# Side-chain changes in a minibinder against beta-lactamase

The target was a beta-lactamase from Geobacteraceae.

Target sequence: MKRVAIAFMLFSVFSALPAWSDYSRAREAYLMKDYPKALKMFQNEDDQASLYMIGYMYDHGEGVAQDGKQATEWYAKAAEKGSVKAMYRLGVMYSNGYGVDKDVNEAKKWYKKAAFKGFLPAKEALKRLEEGK

Starting binder sequence: DSTIRLLDRLFERYGSQLSDEVVHVAFNLFDDDVDYESMSEEELDAAVVRLLEAILERADSTGLSESDLARIREILASQ

In silico complex, binder last:
Amino acid sequence: MKRVAIAFMLFSVFSALPAWSDYSRAREAYLMKDYPKALKMFQNEDDQASLYMIGYMYDHGEGVAQDGKQATEWYAKAAEKGSVKAMYRLGVMYSNGYGVDKDVNEAKKWYKKAAFKGFLPAKEALKRLEEGK
Amino acid sequence: DSTIRLLDRLFERYGSQLSDEVVHVAFNLFDDDVDYESMSEEELDAAVVRLLEAILERADSTGLSESDLARIREILASQ
């Protein structure tokens, strides 16, 4: 029992170490335009940066057919993990109806979250949207 | 995420001249290994120029309008 428990603990530690390296490798594949490889590697991660990149790839049709609905779903996952970039892009998509039905109140909600993190483009976008009422 | 620092500087310098789509495309062309938070304003301004250049290099894959691309070229020409 102790030997099995120690082996599981060591296995968990070793499994945790590649996560940082996996995102860097996925990013490298993306920058080299190996989109199938990059997408597969990003999908193996659960961090905000990898989730954001999957959304971006669907948003722009990189390695997959462009799909705004899929893009918003992946961006929402990234935003739940704290991705300011995903929060901002969701605001843009809802304010303009890109990949989702236009929804000004939903756009304001996402812009407010990004602006709370100090992101200046979101502050300006929120201001524009409030003034257009 | 230190890339927010770079994107904020892009917006501070050129935000009135650039569409939301240009800002969004810029999110994807940063160098993850660079600590933009520790940069001076001069270093950040140089990084913003390099970011705009990277957008133009990938113009056909960005989906940006010709109006957006022309504005970026105008900014770079003024450097």
């Amino acid at each position: 029992m102790k030997r099995v428990a120690i082996a599981f603990m060591l296995f968990s530690v070793f499994s945790a170490l590649p996560a940082w390296s996996d995102y860097s490798r996925a990013r490298e594949a993306y920058l080299m335009k190996d989109y199938p490889k990059a997408l597969k590697m990003f999908q193996n991660e659960d961090d905000q940066a990898s989730l954001y990149m999957i959304g971006y790839m669907y948003d722009h049709g990189e390695g997959v057919a462009q799909d705004g609905k899929q893009a918003t779903e992946w961006y929402a996952k990234a935003a739940e993990k704290g991705s300011v970039k995903a929060m901002y892009r969701l605001g843009v998509m809802y304010s303009n109806g890109y990949g989702v039905d236009k929804d000004v109140n939903e756009a304001k909600k996402w812009y407010k979250k990004a602006a709370f993190k100090g992101f200046l483009p979101a502050k300006e976008a929120l201001k524009r949207l409030e003034e257009g009422k | 995420d230190s890339t927010i620092r770079l994107l904020d500087r892009l917006f501070e310098r050129y935000g009135s001249q650039l569409s939301d789509e240009v800002v969004h495309v810029a999110f994807n062309l940063f160098d993850d290994d660079v600590d933009y938070e520790s940069m001076s304003e001069e270093e950040l301004d140089a990084a913003v120029v390099r970011l705009l250049e990277a957008i133009l290099e990938r113009a056909d894959s960005t989906g940006l309008s010709e109006s957006d691309l022309a504005r970026i070229r105008e900014i770079l020409a003024s450097q």

Every structure and outcome here comes from computation rather than measurement.

## Asp1Gln

Asp1, at the binder's N-terminus, only grazed the target's Lys85. When Asp1Gln was modeled, the complex was destabilized relative to the parent, meaning the best design so far. The mutant had no reliable binding pose. Losing a negative charge near the lysine may have mattered, though so faint a contact explains little.

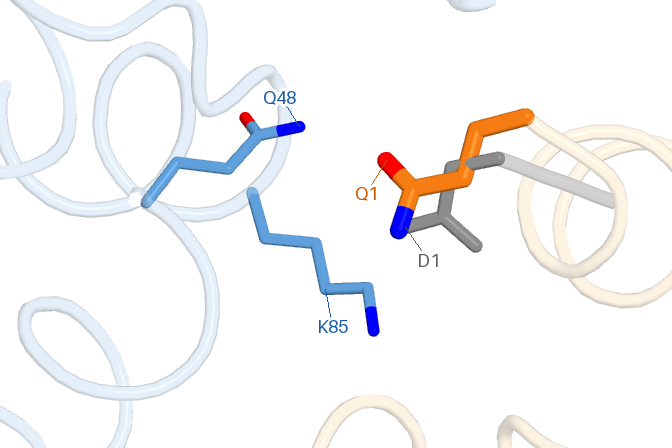
Asp1Gln overlaid on the parent's pose near the target's Gln48 and Lys85, with the old side chain gray, the new one orange and target residues blue. These views use one predicted model apiece and draw its polar contacts as dashes; the text goes by what most predictions agree on, which may be fewer bonds.

## Glu12Phe and Asp32Pro

In the binder, Glu12 on helix 1 rested against target Leu120, and the loop residue Asp32 hydrogen-bonded to target Tyr23. The predicted effect of the pair on binding was negative. The mutant could not be placed with confidence. Proline cannot make aspartate's side-chain hydrogen bond, but either change could have been responsible.

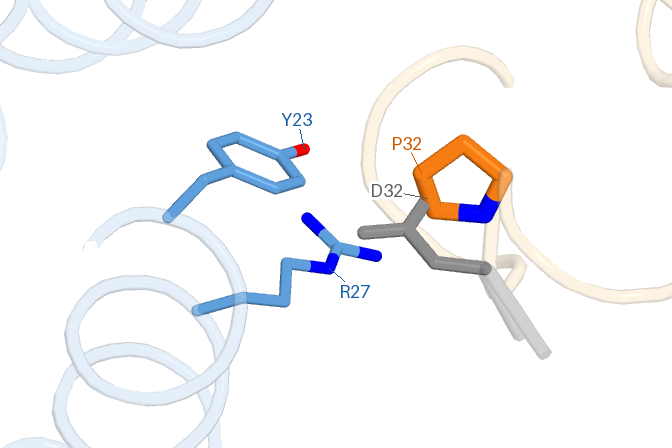
Asp32Pro overlaid on the parent's pose, beside the target's Tyr23 and Arg27.

## His24Glu and Phe27Tyr

Both positions lay on binder helix 2. His24 packed against the target's Tyr56 and Arg89 and hydrogen-bonded to its Asp59, His60, Tyr75 and Arg89. Phe27 touched the target's Tyr52, Lys85, Tyr88 and Phe119.

The double mutant was predicted to bind less strongly, and no trustworthy pose emerged. Glutamate may have repelled target Asp59, or tyrosine may have crowded its neighbors.

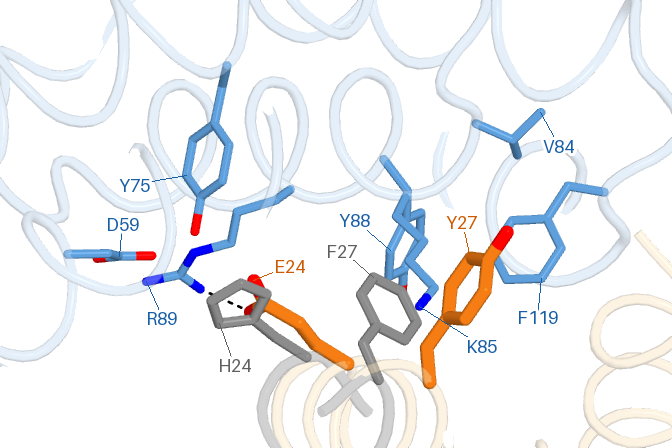
His24Glu and Phe27Tyr among target residues including Asp59, Lys85, Tyr88 and Arg89.

## His24Trp

This mutant changed only His24, the center of that hydrogen-bond network. With tryptophan there, the modeled complex was less stable, and its geometry was uncertain. The larger ring probably could not fit the same space or replace histidine's ability to both donate and accept hydrogen bonds.

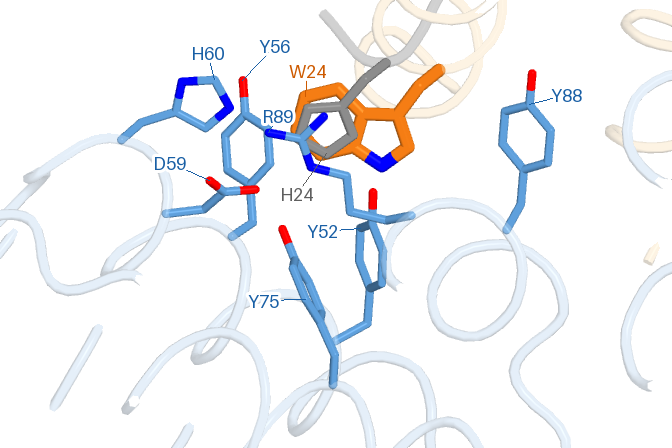
His24Trp with the target's Tyr56, Asp59, His60, Tyr75 and Arg89.

## Asp8Val

Asp8, on binder helix 1, lay against target Leu120 and hydrogen-bonded to its backbone. Valine had a negative effect on computed binding, leaving no dependable pose. Its side chain cannot form hydrogen bonds, so it may have left the target's backbone without a polar partner.

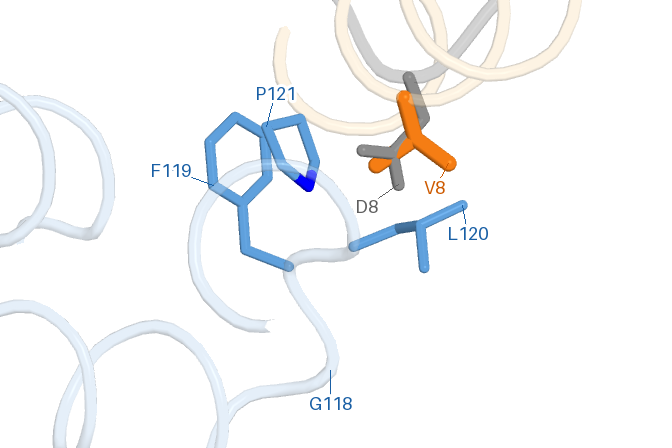
Asp8Val beside the target's Gly118, Phe119, Leu120 and Pro121.

## Phe27Ala

The binder's Phe27 ring sat among the target's Tyr52, Lys85, Tyr88 and Phe119. The Phe27Ala mutant was predicted to bind more strongly, and it became the parent.

Ala27 kept in touch with target Lys85 and gained a hydrogen bond to it through the binder's backbone. The aromatic contacts disappeared, which suggests that the ring had been too bulky for the site. A side chain can touch many neighbors and still fit poorly.

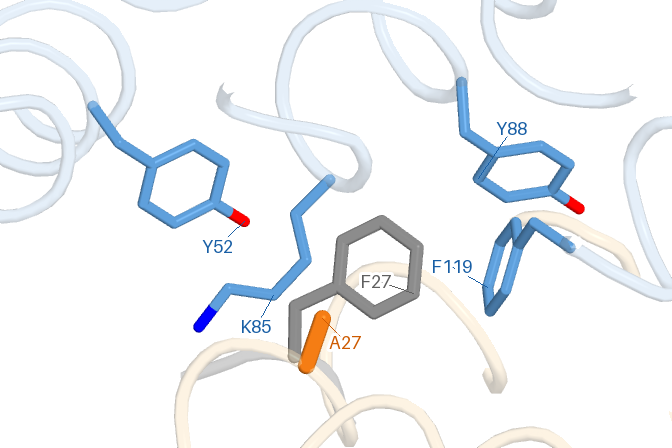
Phe27Ala with the target's Tyr52, Lys85, Tyr88 and Phe119.

## Asp8Asn

The binder's Asp8 still touched target Leu120 and bonded to its backbone. When Asp8Asn was modeled, the complex was greatly stabilized, and the change was carried forward.

Asn8 kept those contacts and added a hydrogen bond to the backbone of target Gly118. Asparagine is about the size of aspartate, but its amide donates hydrogen bonds as well as accepting them, which likely suited this stretch of backbone better.

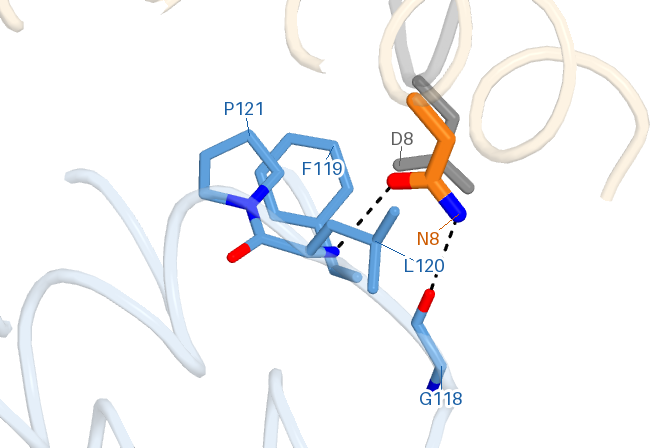
Asp8Asn alongside the target segment from Gly118 to Pro121.

## Asp20Thr and His24Arg

On binder helix 2, Asp20 packed against and hydrogen-bonded to target Tyr88 and formed a salt bridge with target Arg128. His24 touched the target's Tyr56 and Arg89 and bonded to its Asp59 and His60. The predicted effect of changing both was strongly negative.

No convincing pose was found. A long, positive arginine beside target Arg89 is a plausible cause, although its effect could not be separated from the threonine's.

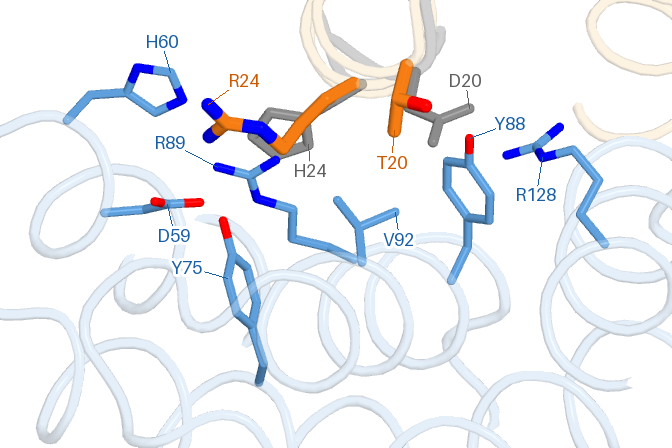
His24Arg and Asp20Thr overlaid on the parent's pose, near the target's Asp59, Tyr88, Arg89 and Arg128.

## Glu21Ile

Glu21, also on binder helix 2, formed a salt bridge with target Arg89. The Glu21Ile mutant was expected to bind far less strongly, and its placement was unresolved. Isoleucine offers arginine no countercharge, so the missing salt bridge was a likely cause.

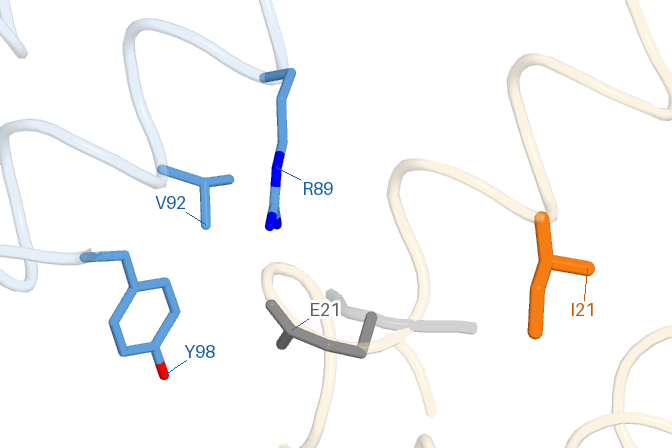
Glu21Ile overlaid on the parent's pose, with the target's Arg89, Val92 and Tyr98.

## Leu7Ile and Asp20Pro

Leu7 on binder helix 1 leaned on target Phe119, while Asp20 engaged the target's Tyr88 and Arg128. When both changes were modeled, the complex was about as stable as before, and neither was kept.

Ile7 still met Phe119. Pro20 traded aspartate's contacts for packing against target Val92, and the binder's Thr3 picked up target Val84. New nonpolar contacts may have offset the lost polar ones.

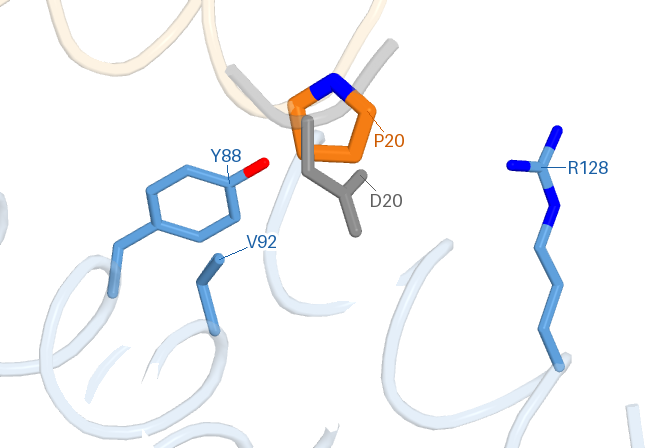
Asp20Pro with the target's Tyr88, Val92 and Arg128.

## Asn28Asp

Asn28, late in binder helix 2, touched the target's Met53 and Tyr56, and its backbone hydrogen-bonded to target Arg27. The computed effect of Asn28Asp on binding was negative.

The binder shifted. Asp28 stayed against Tyr56 and formed a salt bridge with target Arg89, but it sat close to the target's negative Asp59. The binder's His24 also lost its hold on the target's Tyr56, Asp59 and His60. Repulsion and the disrupted network probably outweighed the new salt bridge.

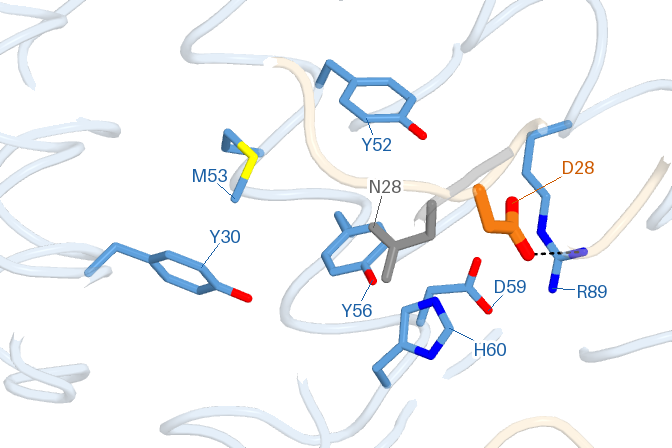
Asn28Asp among target residues including Met53, Tyr56, Asp59 and Arg89.

## Val23Ile and Phe30Ala

Val23 on binder helix 2 nestled against the target's Tyr88 and Pro121, and Phe30 in the following loop touched target Lys85. This mutant was predicted to bind much more strongly and became the parent.

Ile23 kept the same partners, while the backbone of Ala30 hydrogen-bonded to target Arg27. Target Lys85 gained a salt bridge with binder Asp1 and a hydrogen bond with binder Thr3, and binder Asn8 reached target Phe119. Isoleucine may have filled its site better, and removing the ring may have freed the lysine, but neither change was tested alone.

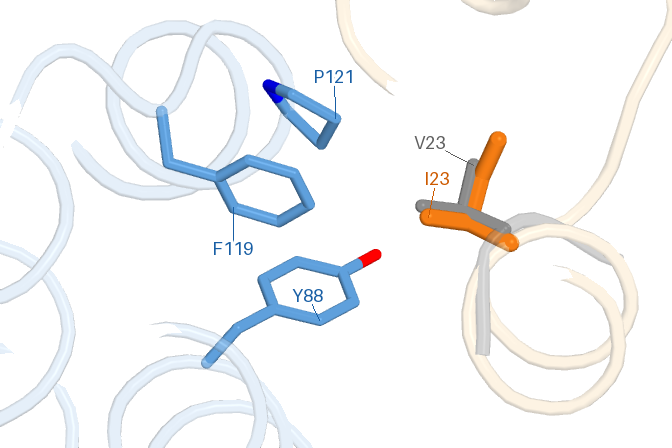
Val23Ile with the target's Tyr88, Phe119 and Pro121.

## Glu12Pro

Glu12 lay in binder helix 1, against target Leu120. With proline there, the modeled complex was severely destabilized.

Pro12 made no consistent contact with the target. The binder's Asp1 and Thr3 lost their bonds to target Lys85, and its Asn28 lost the bond to target Arg27. New contacts from binder Leu7 to Lys85 and binder Asp31 to Arg27 did not compensate. Proline lacks the backbone NH that a helix relies on, so it probably distorted helix 1.

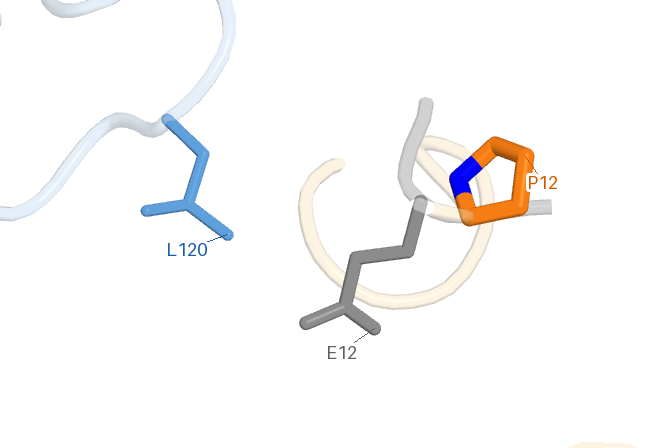
Glu12Pro beside the target's Leu120.

## Asn8Phe and Asp33Ile

The binder's Asn8 bonded to the target backbone at Gly118 and Leu120 and packed against Phe119 and Leu120. Asp33, in a binder loop, only brushed target Ser24. The pair's effect on predicted binding was strongly negative, with no credible pose. Losing asparagine's hydrogen bonds seems the likelier cause, in line with Asp8Val, though Asp33Ile may have contributed.

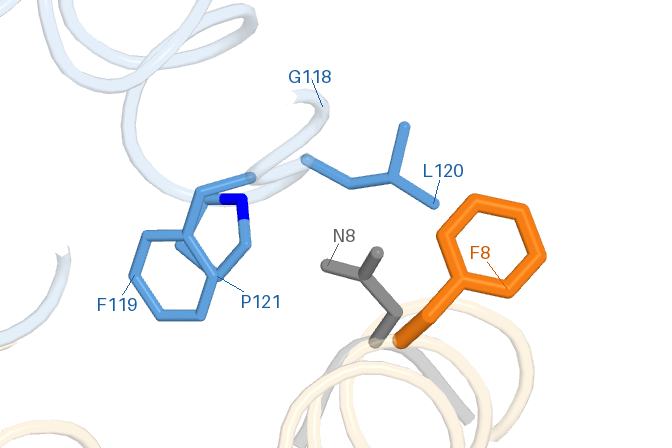
Asn8Phe overlaid on the parent's pose, along the target's Gly118 to Pro121.

## Leu7Phe and Glu21Ser

The binder's Leu7 touched target Phe119, and its Glu21 paired with target Arg89. The mutant was expected to bind less strongly.

Phe7 still met Phe119, but Ser21 had no lasting partner. Binder Asp1 and Thr3 lost their bonds to target Lys85, and Asn8 slipped off Phe119. Meanwhile Asp1 reached target Val84, and binder Asp31 touched target Arg27. The lost Arg89 salt bridge would fit the Glu21Ile result, although the larger ring may also have unsettled helix 1.

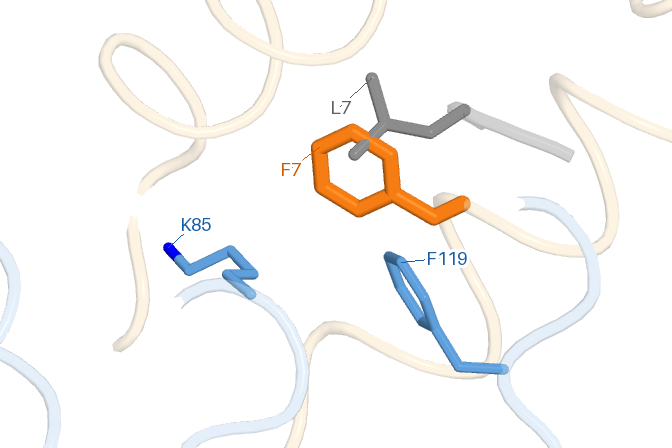
Leu7Phe with the target's Lys85 and Phe119.

## Phe11Tyr

Phe11 on binder helix 1 lay across the target's Leu120, Pro121 and Glu124. When Phe11Tyr was modeled, the complex was essentially unaffected, and the parent was retained. Tyr11 touched the same residues, so its hydroxyl apparently added little.

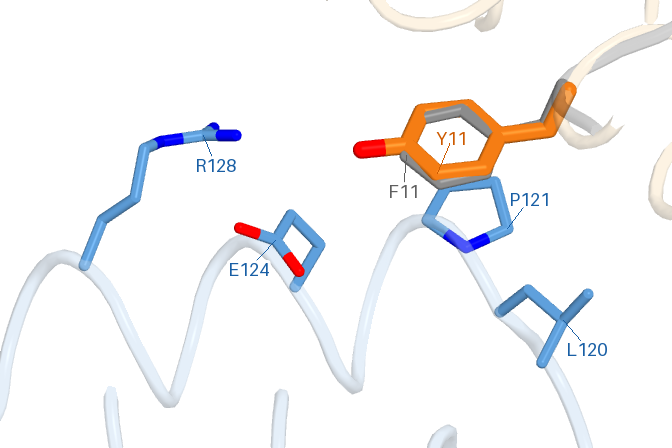
Phe11Tyr with the target's Leu120, Pro121, Glu124 and Arg128.

## What this target wants from a binder

The best design combined Asp8Asn, Val23Ile, Phe27Ala and Phe30Ala. It had a confidently modeled interface and was predicted to bind far better than the starting design.

Final binder sequence: DSTIRLLNRLFERYGSQLSDEVIHVAANLADDDVDYESMSEEELDAAVVRLLEAILERADSTGLSESDLARIREILASQ

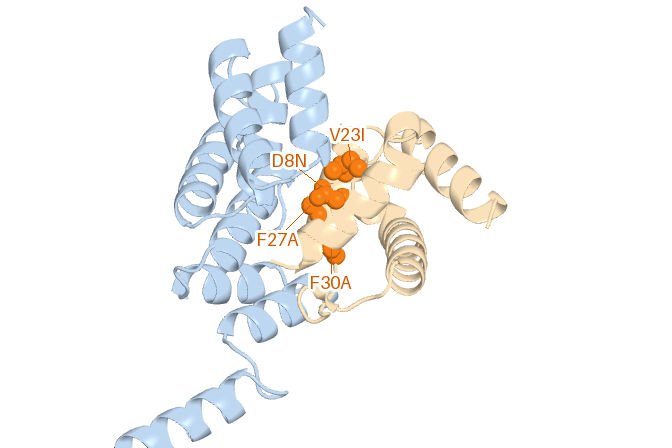
The whole final complex, with the target pale blue, the binder pale orange and side chains that differ from the start as orange spheres.

On binder helix 1, the predictions favored asparagine at position 8 to pair with the target backbone at Gly118 and Leu120. Nonpolar side chains at binder positions 4, 7 and 11 covered the target's Val84, Phe119, Leu120 and Pro121, with either phenylalanine or tyrosine serving at 11.

On helix 2, they favored glutamate at 21 for target Arg89, histidine at 24 for the polar cluster around target Asp59 and His60, and neutral asparagine at 28. Alanine was preferred at 27, as was isoleucine at 23 together with alanine at 30, an arrangement in which the binder's backbone bonded to the target's Lys85 and Arg27. Position 20 looked more forgiving, since proline was tolerated there alongside Leu7Ile.

The predictions argued against hydrophobic side chains at binder positions 8 and 21, replacing His24, an aromatic ring at 27, a negative charge at 28 and proline at 12.